# Tuning a minibinder against a Bacillota adenylyltransferase

The target was a protein adenylyltransferase from Bacillota.

Target sequence: MNDKYVYPDSDVLQNKFDVKNQDKLERLERMLTGRRLIELFKDPLEGQFDLNHLQRIHSYIFQDIYEWAGELRTVNITKGNYFALHNVMVPYFEEHVTVPLHEEKFLEGVSGKSDLAQRMAIYFDHVNAAHPFREGNGRAQREFFRTLALRHGFQLDWSKASQEEMIESSKQALAKMDPTGLEEILYRCMYRV

Starting binder sequence: MRELDDVKTPEELRRFLEEDLGLPEDYRNLIVFYYIRVVLKSGDKTRLREAIENALEEARAEQ

Computed backbone of the complex, before any changes:
């Protein structure tokens, strides 16, 4: 598949700074997105927990580095995992995230940390399987669920899980439709505020 | 010759995509992923057909 998001003969994503070295881009991206995540920690983006809400979060986090921040991908992603085909990703998100979450009234009937972690892990897996953006899905997804947890009086401290743990648990959920590892991470990261 | 409506398992789908349609491996894997997560539960192949048609168009354009 041709990837229109990268520079010619390269795996480096096109970016607002015209940086063509992967290590330099990664450092720049971390610095710029880290600032935006601190801002969101202080003032989360409110919304209806639909695809548009996730797009607004992605746009905010990545606005300084990518022209396509907040835009849905128009290519398939096959690196390391399989995700929804881009032409059916929107209905996938609607049917497995937006509609069921609204039917559960944003999990309002769920009480307690353990039950909330269990329910959120199911949706976390579906959002990851949708994988709506060319890159930055993890950071946008984590903020989306941190915002949902705040609605229940809980904060999510993502520093309590390593990147390796998150990747492995997400792969298990994708491959086996078993979000138990994600549930354990969510439980560990969640604390009442 | 198989029709999509006759496909009942991921293995049958993979054969259909390869043998009847000649789709490249990456497209086959993505379509089977969608089948497993969505179609096995719902039984509704409408969006599966859309995904397959789009994959055929994209594969031809990449040629």
């Amino acid at each position: 598949m041709n990837d229109k998001y990268v520079y010619p003969d390269s795996d480096v994503l096109q970016n607002k700074f015209d940086v063509k070295n992967q290590d330099k881009l990664e450092r720049l991206e971390r610095m710029l997105t880290g600032r935006r995540l601190i801002e969101l920690f202080k003032d989360p983006l409110e919304g209806q927990f639909d695809l548009n809400h996730l797009q607004r979060i992605h746009s905010y986090i990545f606005q300084d580095i990518y022209e396509w921040a907040g835009e849905l991908r128009t290519v398939n992603i096959t690196k390391g995992n399989y995700f929804a085909l881009h032409n059916v990703m929107v209905p996938y998100f609607e049917e497995h995230v937006t509609v069921p979450l609204h039917e559960e009234k944003f999990l309002e009937g769920v009480s307690g940390k353990s039950d909330l972690a269990q329910r959120m892990a199911i949706y976390f897996d579906h959002v990851n399987a949708a994988h709506p953006f060319r890159e930055g899905n993890g950071r946008a997804q984590r903020e989306f669920f941190r915002t949902l947890a705040l609605r229940h009086g809980f904060q999510l401290d993502w520093s309590k899980a390593s990147q390796e743990e998150m990747i492995e648990s997400s792969k298990q959920a994708l491959a086996k439709m078993d979000p138990t590892g994600l549930e354990e991470i969510l439980y560990r990261c969640m604390y009442r505020v | 010759m198989r029709e999509l409506d006759d496909v009942k398992t991921p293995e049958e789908l993979r054969r259909f995509l390869e043998e009847d349609l000649g789709l490249p491996e990456d497209y086959r894997n993505l379509i089977v992923f969608y089948y497993i997560r969505v179609v096995l539960k719902s039984g509704d192949k409408t969006r599966l057909r859309e995904a397959i048609e789009n994959a055929l168009e994209e594969a031809r354009a990449e040629q």

All structures and binding effects described here were predicted computationally, not measured.

## 1. Mutant L30Y+F33K+K41D

In the binder's third helix, Leu30 lay against target Asn76, Thr78, Tyr82 and Leu85, and Phe33 against target Tyr82, Phe83 and Leu174. Lys41 had no stable partner. The mutant ranked far worse than the start, and no reliable complex emerged. Putting a charge in Phe33's hydrophobic surroundings was one plausible cause.

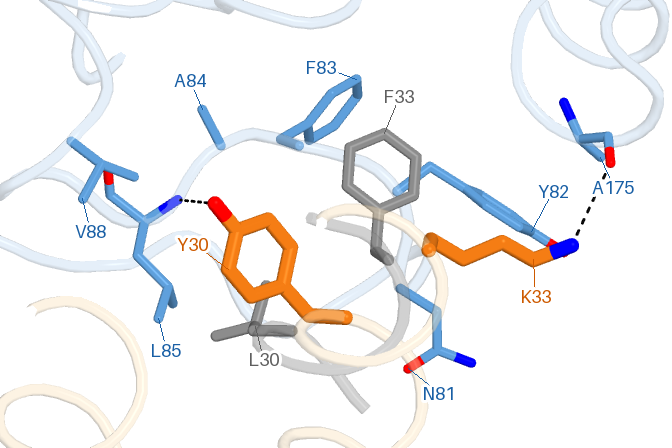
L30Y and F33K near target Tyr82, Phe83 and Leu85, with old side chains gray, new ones orange and target residues blue. Each close-up shows one of several predicted models, with close polar atoms joined by dashes; the description keeps to bonds found in a majority of the models.

## 2. Mutant I31L+L40A

Binder Ile31 only grazed target Leu85, and Leu40 made no lasting contact. Predicted binding was stronger, and this became the best design so far. Leu31 settled against target Leu85, while Ala40 stayed out of contact. Leucine's different branching may have improved the hydrophobic fit, though neither replacement was tested alone.

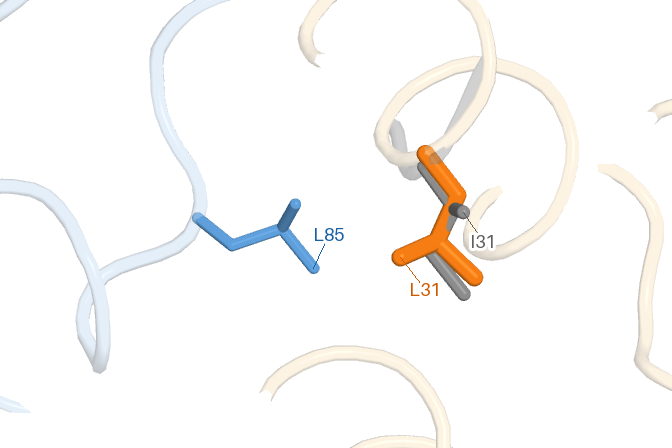
I31L beside target Leu85.

## 3. Mutant I36K+S42T+A55S

Binder Ile36 brushed target Met177, while Ser42 and, in the fourth helix, Ala55 had no regular partners. The calculation favored this mutant, so all three replacements were carried forward. Lys36 still only brushed Met177, Thr42 remained free, and Ser55 just reached target Leu85. The benefit may have been indirect: binder Arg37 now packed against target Tyr92, and binder Glu58 hydrogen-bonded to target Asn87.

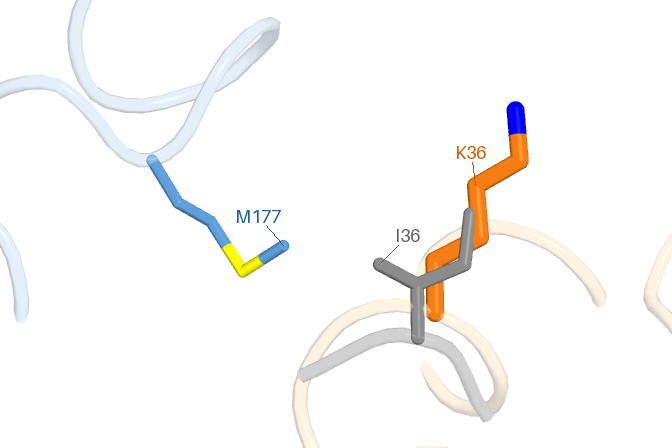
I36K beside target Met177.

## 4. Mutant N29D+L30F+N54S

Binder Asn29 hydrogen-bonded to target Tyr82, Leu30 sat among target Met1, Asn76, Thr78, Tyr82 and Leu85, and Asn54 rested on target Asn87. The mutant was predicted to bind far more weakly. Ser54 gained a hydrogen bond to Asn87, but Asp29 lost the one to Tyr82, and Phe30 moved toward target Phe83, Val88 and Tyr92. Binder Phe33 lost Phe83, suggesting that the new ring disturbed neighboring packing.

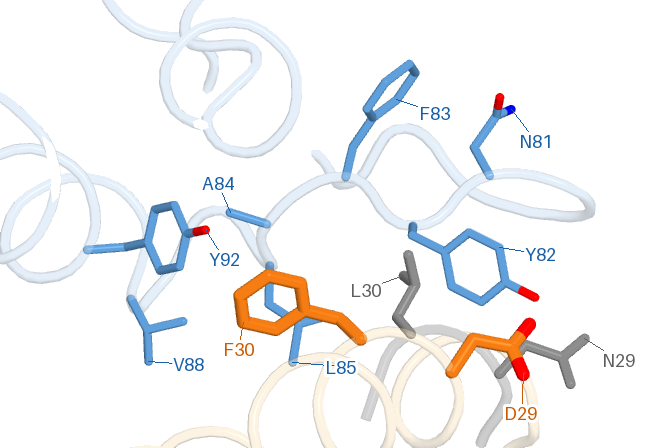
L30F and N29D near target Tyr82, Phe83, Leu85 and Tyr92.

## 5. Mutant L30I+Y34W+E62I

Binder Leu30 occupied its site around target Tyr82, Tyr34 leaned on target Val88, and Glu62 skimmed the target's N-terminus. The calculation strongly disfavored this combination. Ile30 kept only target Thr78 and Leu85, and Ile62 touched Met1. Trp34 reached target Phe83 and the Tyr82 backbone, perhaps displacing binder Asn29 and Phe33, which lost Tyr82 and Phe83, respectively.

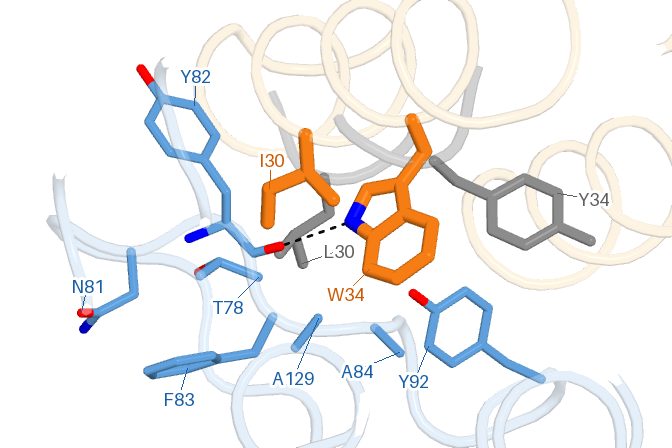
L30I and Y34W near target Thr78, Tyr82, Phe83 and Tyr92.

## 6. Mutant L31V+V38S+T46S

Binder Leu31 contacted target Leu85, Val38 contacted target Tyr92 and His96, and Thr46 had no steady partner. Predicted binding was essentially unchanged, and the replacements were not kept. The shorter Val31 nearly lost Leu85, while Ser38 retained both of valine's neighbors and hydrogen-bonded to His96. The loss and gain may have canceled.

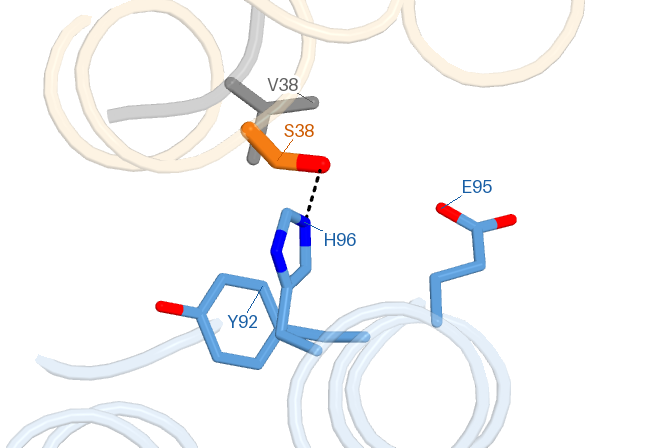
V38S near target Tyr92, Glu95 and His96.

## 7. Mutant L30Y+L31V+N54S

Binder Leu30 and Leu31 shared target Leu85, and Asn54 lay on target Asn87. This mutant was expected to be a much weaker binder. Tyr30 hydrogen-bonded to the backbone of target Ile77 but gave up Met1 and Thr78. Val31 again loosened from Leu85, and Ser54 hydrogen-bonded to Asn87. Since mutant 6 tolerated Val31, suspicion fell more on the other two replacements.

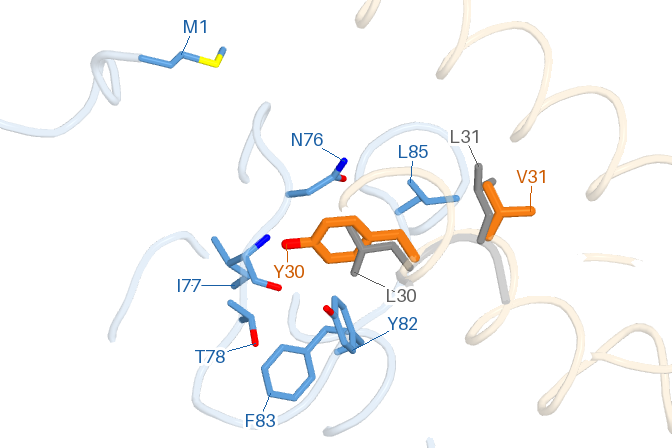
L30Y and L31V near target Ile77, Tyr82 and Leu85.

## 8. Mutant K36L+S55T+E58P

Binder Lys36 and Ser55 lightly touched target Met177 and Leu85, respectively, while Glu58 hydrogen-bonded to target His86 and Asn87. Predicted binding was far weaker. Leu36 and Thr55 remained marginal, Pro58 held no contact, and binder Asn29 and Leu30 lost target Tyr82. Proline removed the polar side chain and, lacking a backbone NH, may also have distorted the fourth helix.

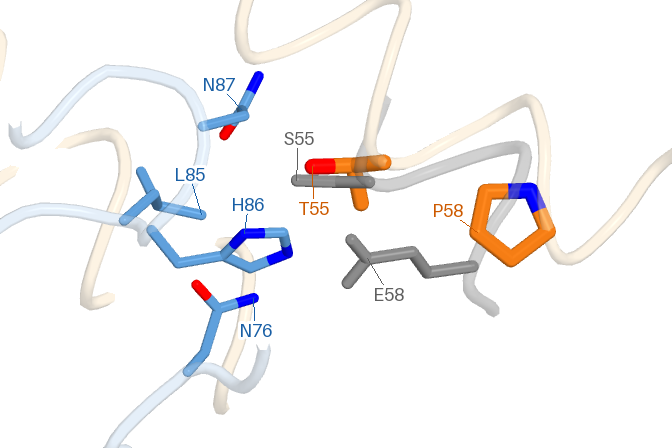
E58P and S55T near target Leu85, His86 and Asn87.

## 9. Mutant D26E+L30F+K41R

Binder Asp26 grazed target Met1 and Thr78, Leu30 nestled by target Thr78 and Tyr82, and Lys41 now rested on target Met177. The mutant ranked far below the best design so far. Glu26 packed against Thr78, and Arg41 lost contact. Phe30 shifted as in mutant 4, and binder Phe33 and Tyr34 again lost target Phe83 and Val88. The repetition pointed toward Phe30 as the cause.

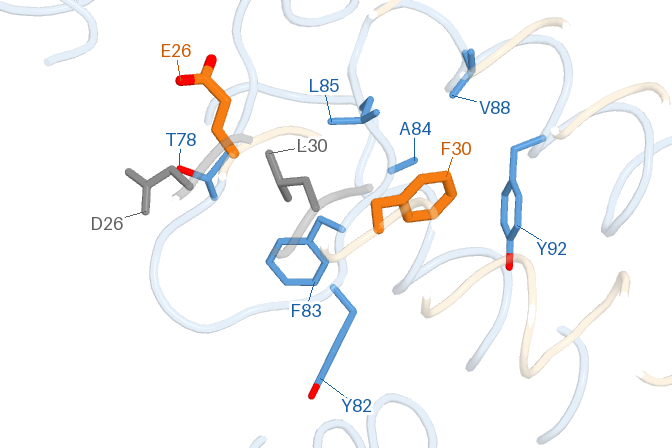
L30F and D26E near target Thr78, Phe83, Leu85 and Tyr92.

## 10. Mutant Y27I+L30W+F33Y

Binder Tyr27 touched target Met1, Leu30 lay between target Asn76, Tyr82 and Leu85, and Phe33 met target Tyr82, Phe83 and Leu174. The mutant ranked about level and was not adopted. Ile27 found Leu85, and Trp30 spread across target Tyr82 through Leu85, plus Val88. Trp30 and Tyr33 hydrogen-bonded to the backbones of Phe83 and Leu174, respectively, perhaps offsetting binder Asn29's lost bond to Tyr82. Size alone therefore could not explain the earlier results at position 30.

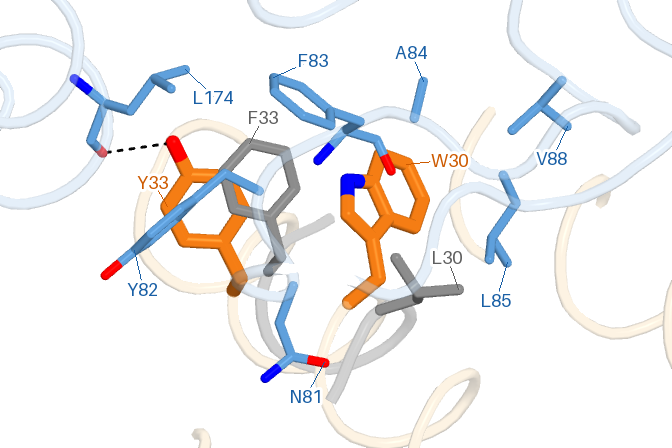
L30W and F33Y near target Tyr82, Phe83, Leu85 and Leu174.

## 11. Mutant L30E+L31I+N54K

Binder Leu30 and Leu31 both covered target Leu85, and Asn54 adjoined target Asn87. The calculation heavily disfavored the mutant and found no dependable binding arrangement. Because the starting design had accommodated Ile31, a likelier cause was burying charged Glu30 against a largely nonpolar surface, though Lys54 may have contributed.

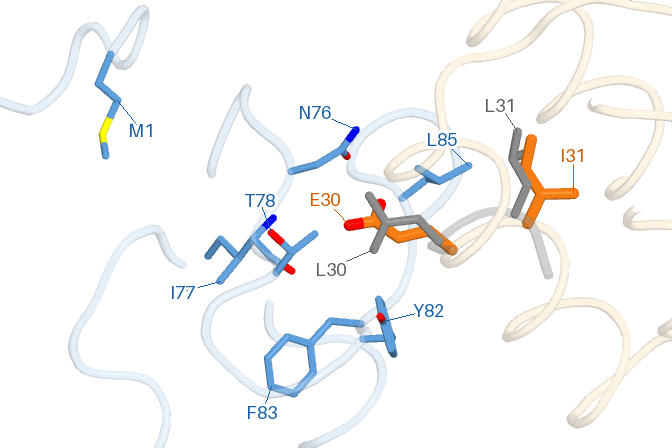
L30E and L31I near target Thr78, Tyr82 and Leu85.

## 12. Mutant F33E+R47D+A51L

Binder Phe33 sat against target Tyr82, Phe83 and Leu174. Arg47 touched target Pro91 and formed a salt bridge with Glu95, while Ala51 skimmed target Leu85 and Val88. The mutant ranked far worse, with no trustworthy placement on the target. Glu33 brought charge to a hydrophobic patch, and Asp47 could have repelled Glu95; either might have been enough.

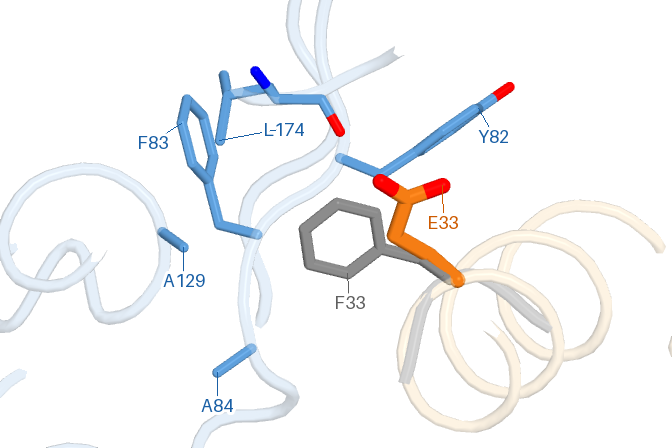
F33E, overlaid on the earlier design's pose, near target Tyr82, Phe83 and Leu174.

## 13. Mutant D6K+N54Q+E57K

Binder Asn54 packed against target Asn87, whereas Asp6, in the first helix, and Glu57 had no consistent partners. The mutant was predicted to bind more tightly and became the best design so far. Gln54 stayed on Asn87, and neither lysine engaged the target. Binder Glu58 lost its bond to Asn87, but the Glu50 backbone gained one. Binder Tyr34 and Ala51 also packed against target Leu85 and Val88, respectively, suggesting a snugger fit along this loop.

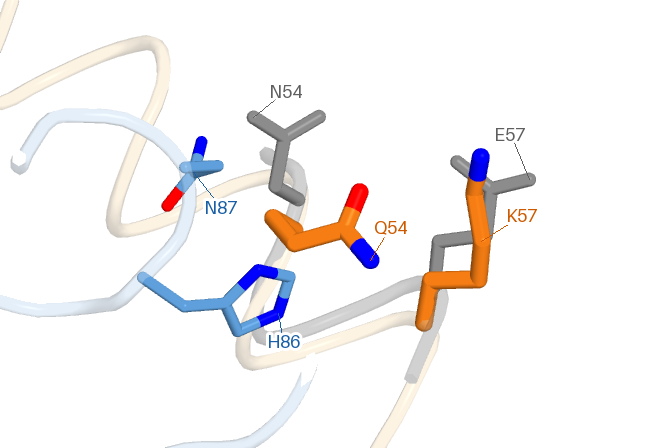
N54Q and E57K near target His86 and Asn87.

## 14. Mutant N29Q+F33L+Q54F

Binder Asn29 hydrogen-bonded to target Tyr82, Phe33 met target Tyr82, Phe83 and Leu174, and Gln54 lay on target Asn87. A much weaker binder was expected from these changes. Gln29 lost Tyr82, while Leu33 kept phenylalanine's partners, though perhaps with less surface. Phe54 moved to target Asn76 and His86, and the new contacts of binder Glu50 and Ala51 vanished, possibly because the fourth helix shifted.

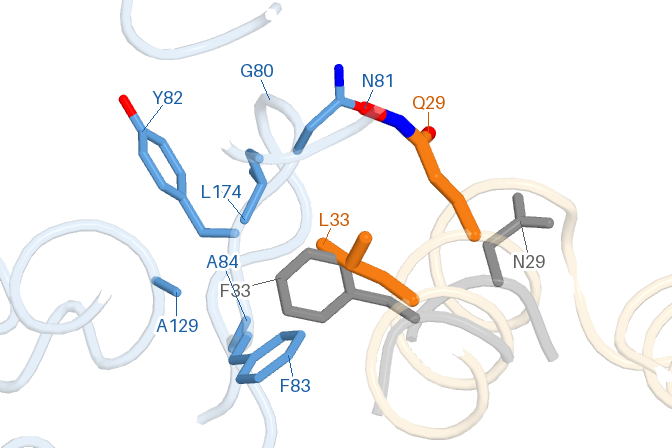
F33L and N29Q near target Asn81, Tyr82, Phe83 and Leu174.

## 15. Mutant K36T+Q54N+S55A

Binder Lys36 and Ser55 made glancing contact with target Met177 and Leu85, respectively, and Gln54 rested on target Asn87. Predicted binding was weaker. Thr36 still grazed Met177, Ala55 lost contact, and Asn54 kept Asn87. The loop contacts gained in mutant 13 disappeared, consistent with a benefit from the longer glutamine, although its effect was not isolated.

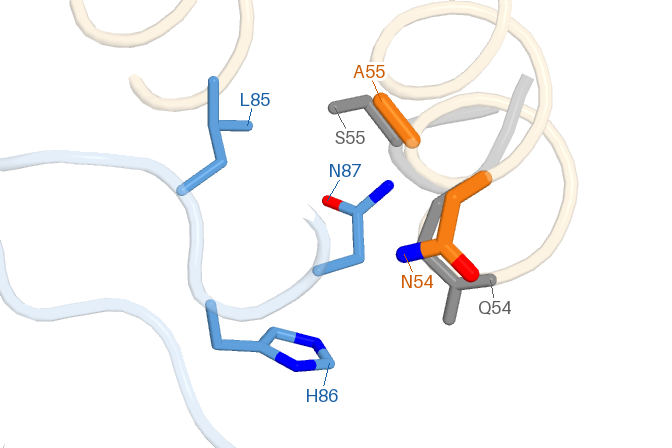
Q54N and S55A near target Leu85, His86 and Asn87.

## 16. Mutant D26M+R37S

Binder Asp26 touched target Thr78. Arg37 formed a salt bridge with target Asp125, hydrogen-bonded to Tyr92 and the Ala173 backbone, and lay against Tyr92, Ala129 and Met177. The mutant ranked far worse and yielded no credible complex. Serine has neither arginine's reach nor its charge, so losing this network was the likeliest cause, though Met26 could not be excluded.

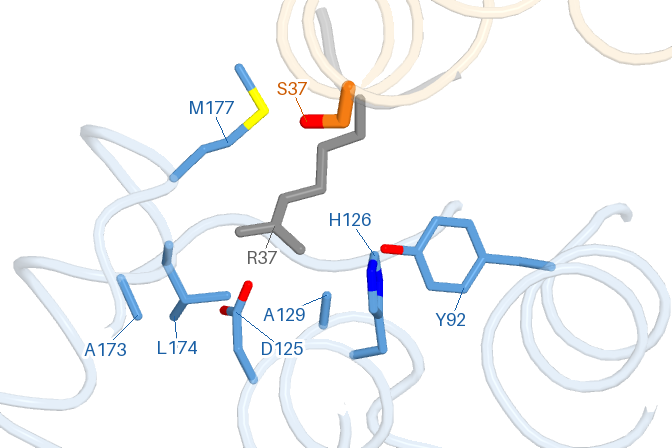
R37S, overlaid on the earlier design's pose, near target Tyr92, Asp125, Ala173 and Met177.

## The final design and the target's preferences

Mutant 13 was the overall best, carrying D6K+I31L+I36K+L40A+S42T+N54Q+A55S+E57K. It ranked far better than the start, and its interface was predicted with confidence.

Final binder sequence: MRELDKVKTPEELRRFLEEDLGLPEDYRNLLVFYYKRVVAKTGDKTRLREAIEQSLKEARAEQ

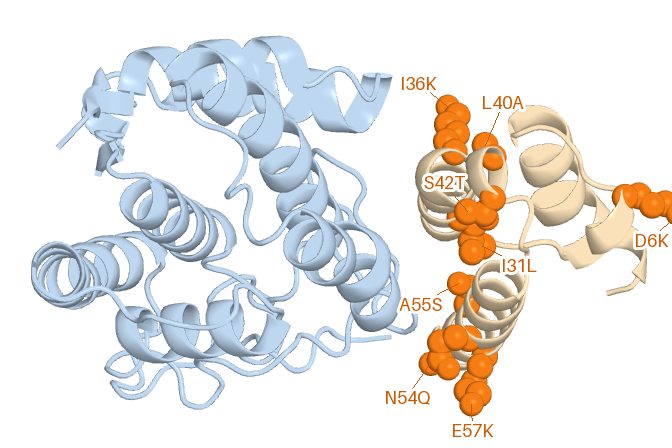
The final complex, with the target pale blue, the binder pale orange and side chains that differ from the start as orange spheres.

The predictions favored a hydrophobic face on the binder's third helix: Leu30 against target Thr78, Tyr82 and Leu85, Leu31 against Leu85, and Tyr34 against Leu85 and Val88. Binder position 33 appeared to need an aromatic ring for target Tyr82 and Leu174. Beside it, binder Arg37 supplied a long, positive side chain reaching target Asp125, while position 38 accepted valine or serine.

On the fourth helix, the calculation favored polar partners for the target loop, with binder Gln54 on Asn87 and Glu58 bonded to His86.

Because replacements always came in groups, the warnings remain inferences. The predictions argued against charge at binder positions 30 and 33, a short side chain at 37, an acid at 47 and proline at 58. Leucine was the safest choice at position 30: of the alternatives tried, only tryptophan, accompanied by Ile27 and Tyr33, held level.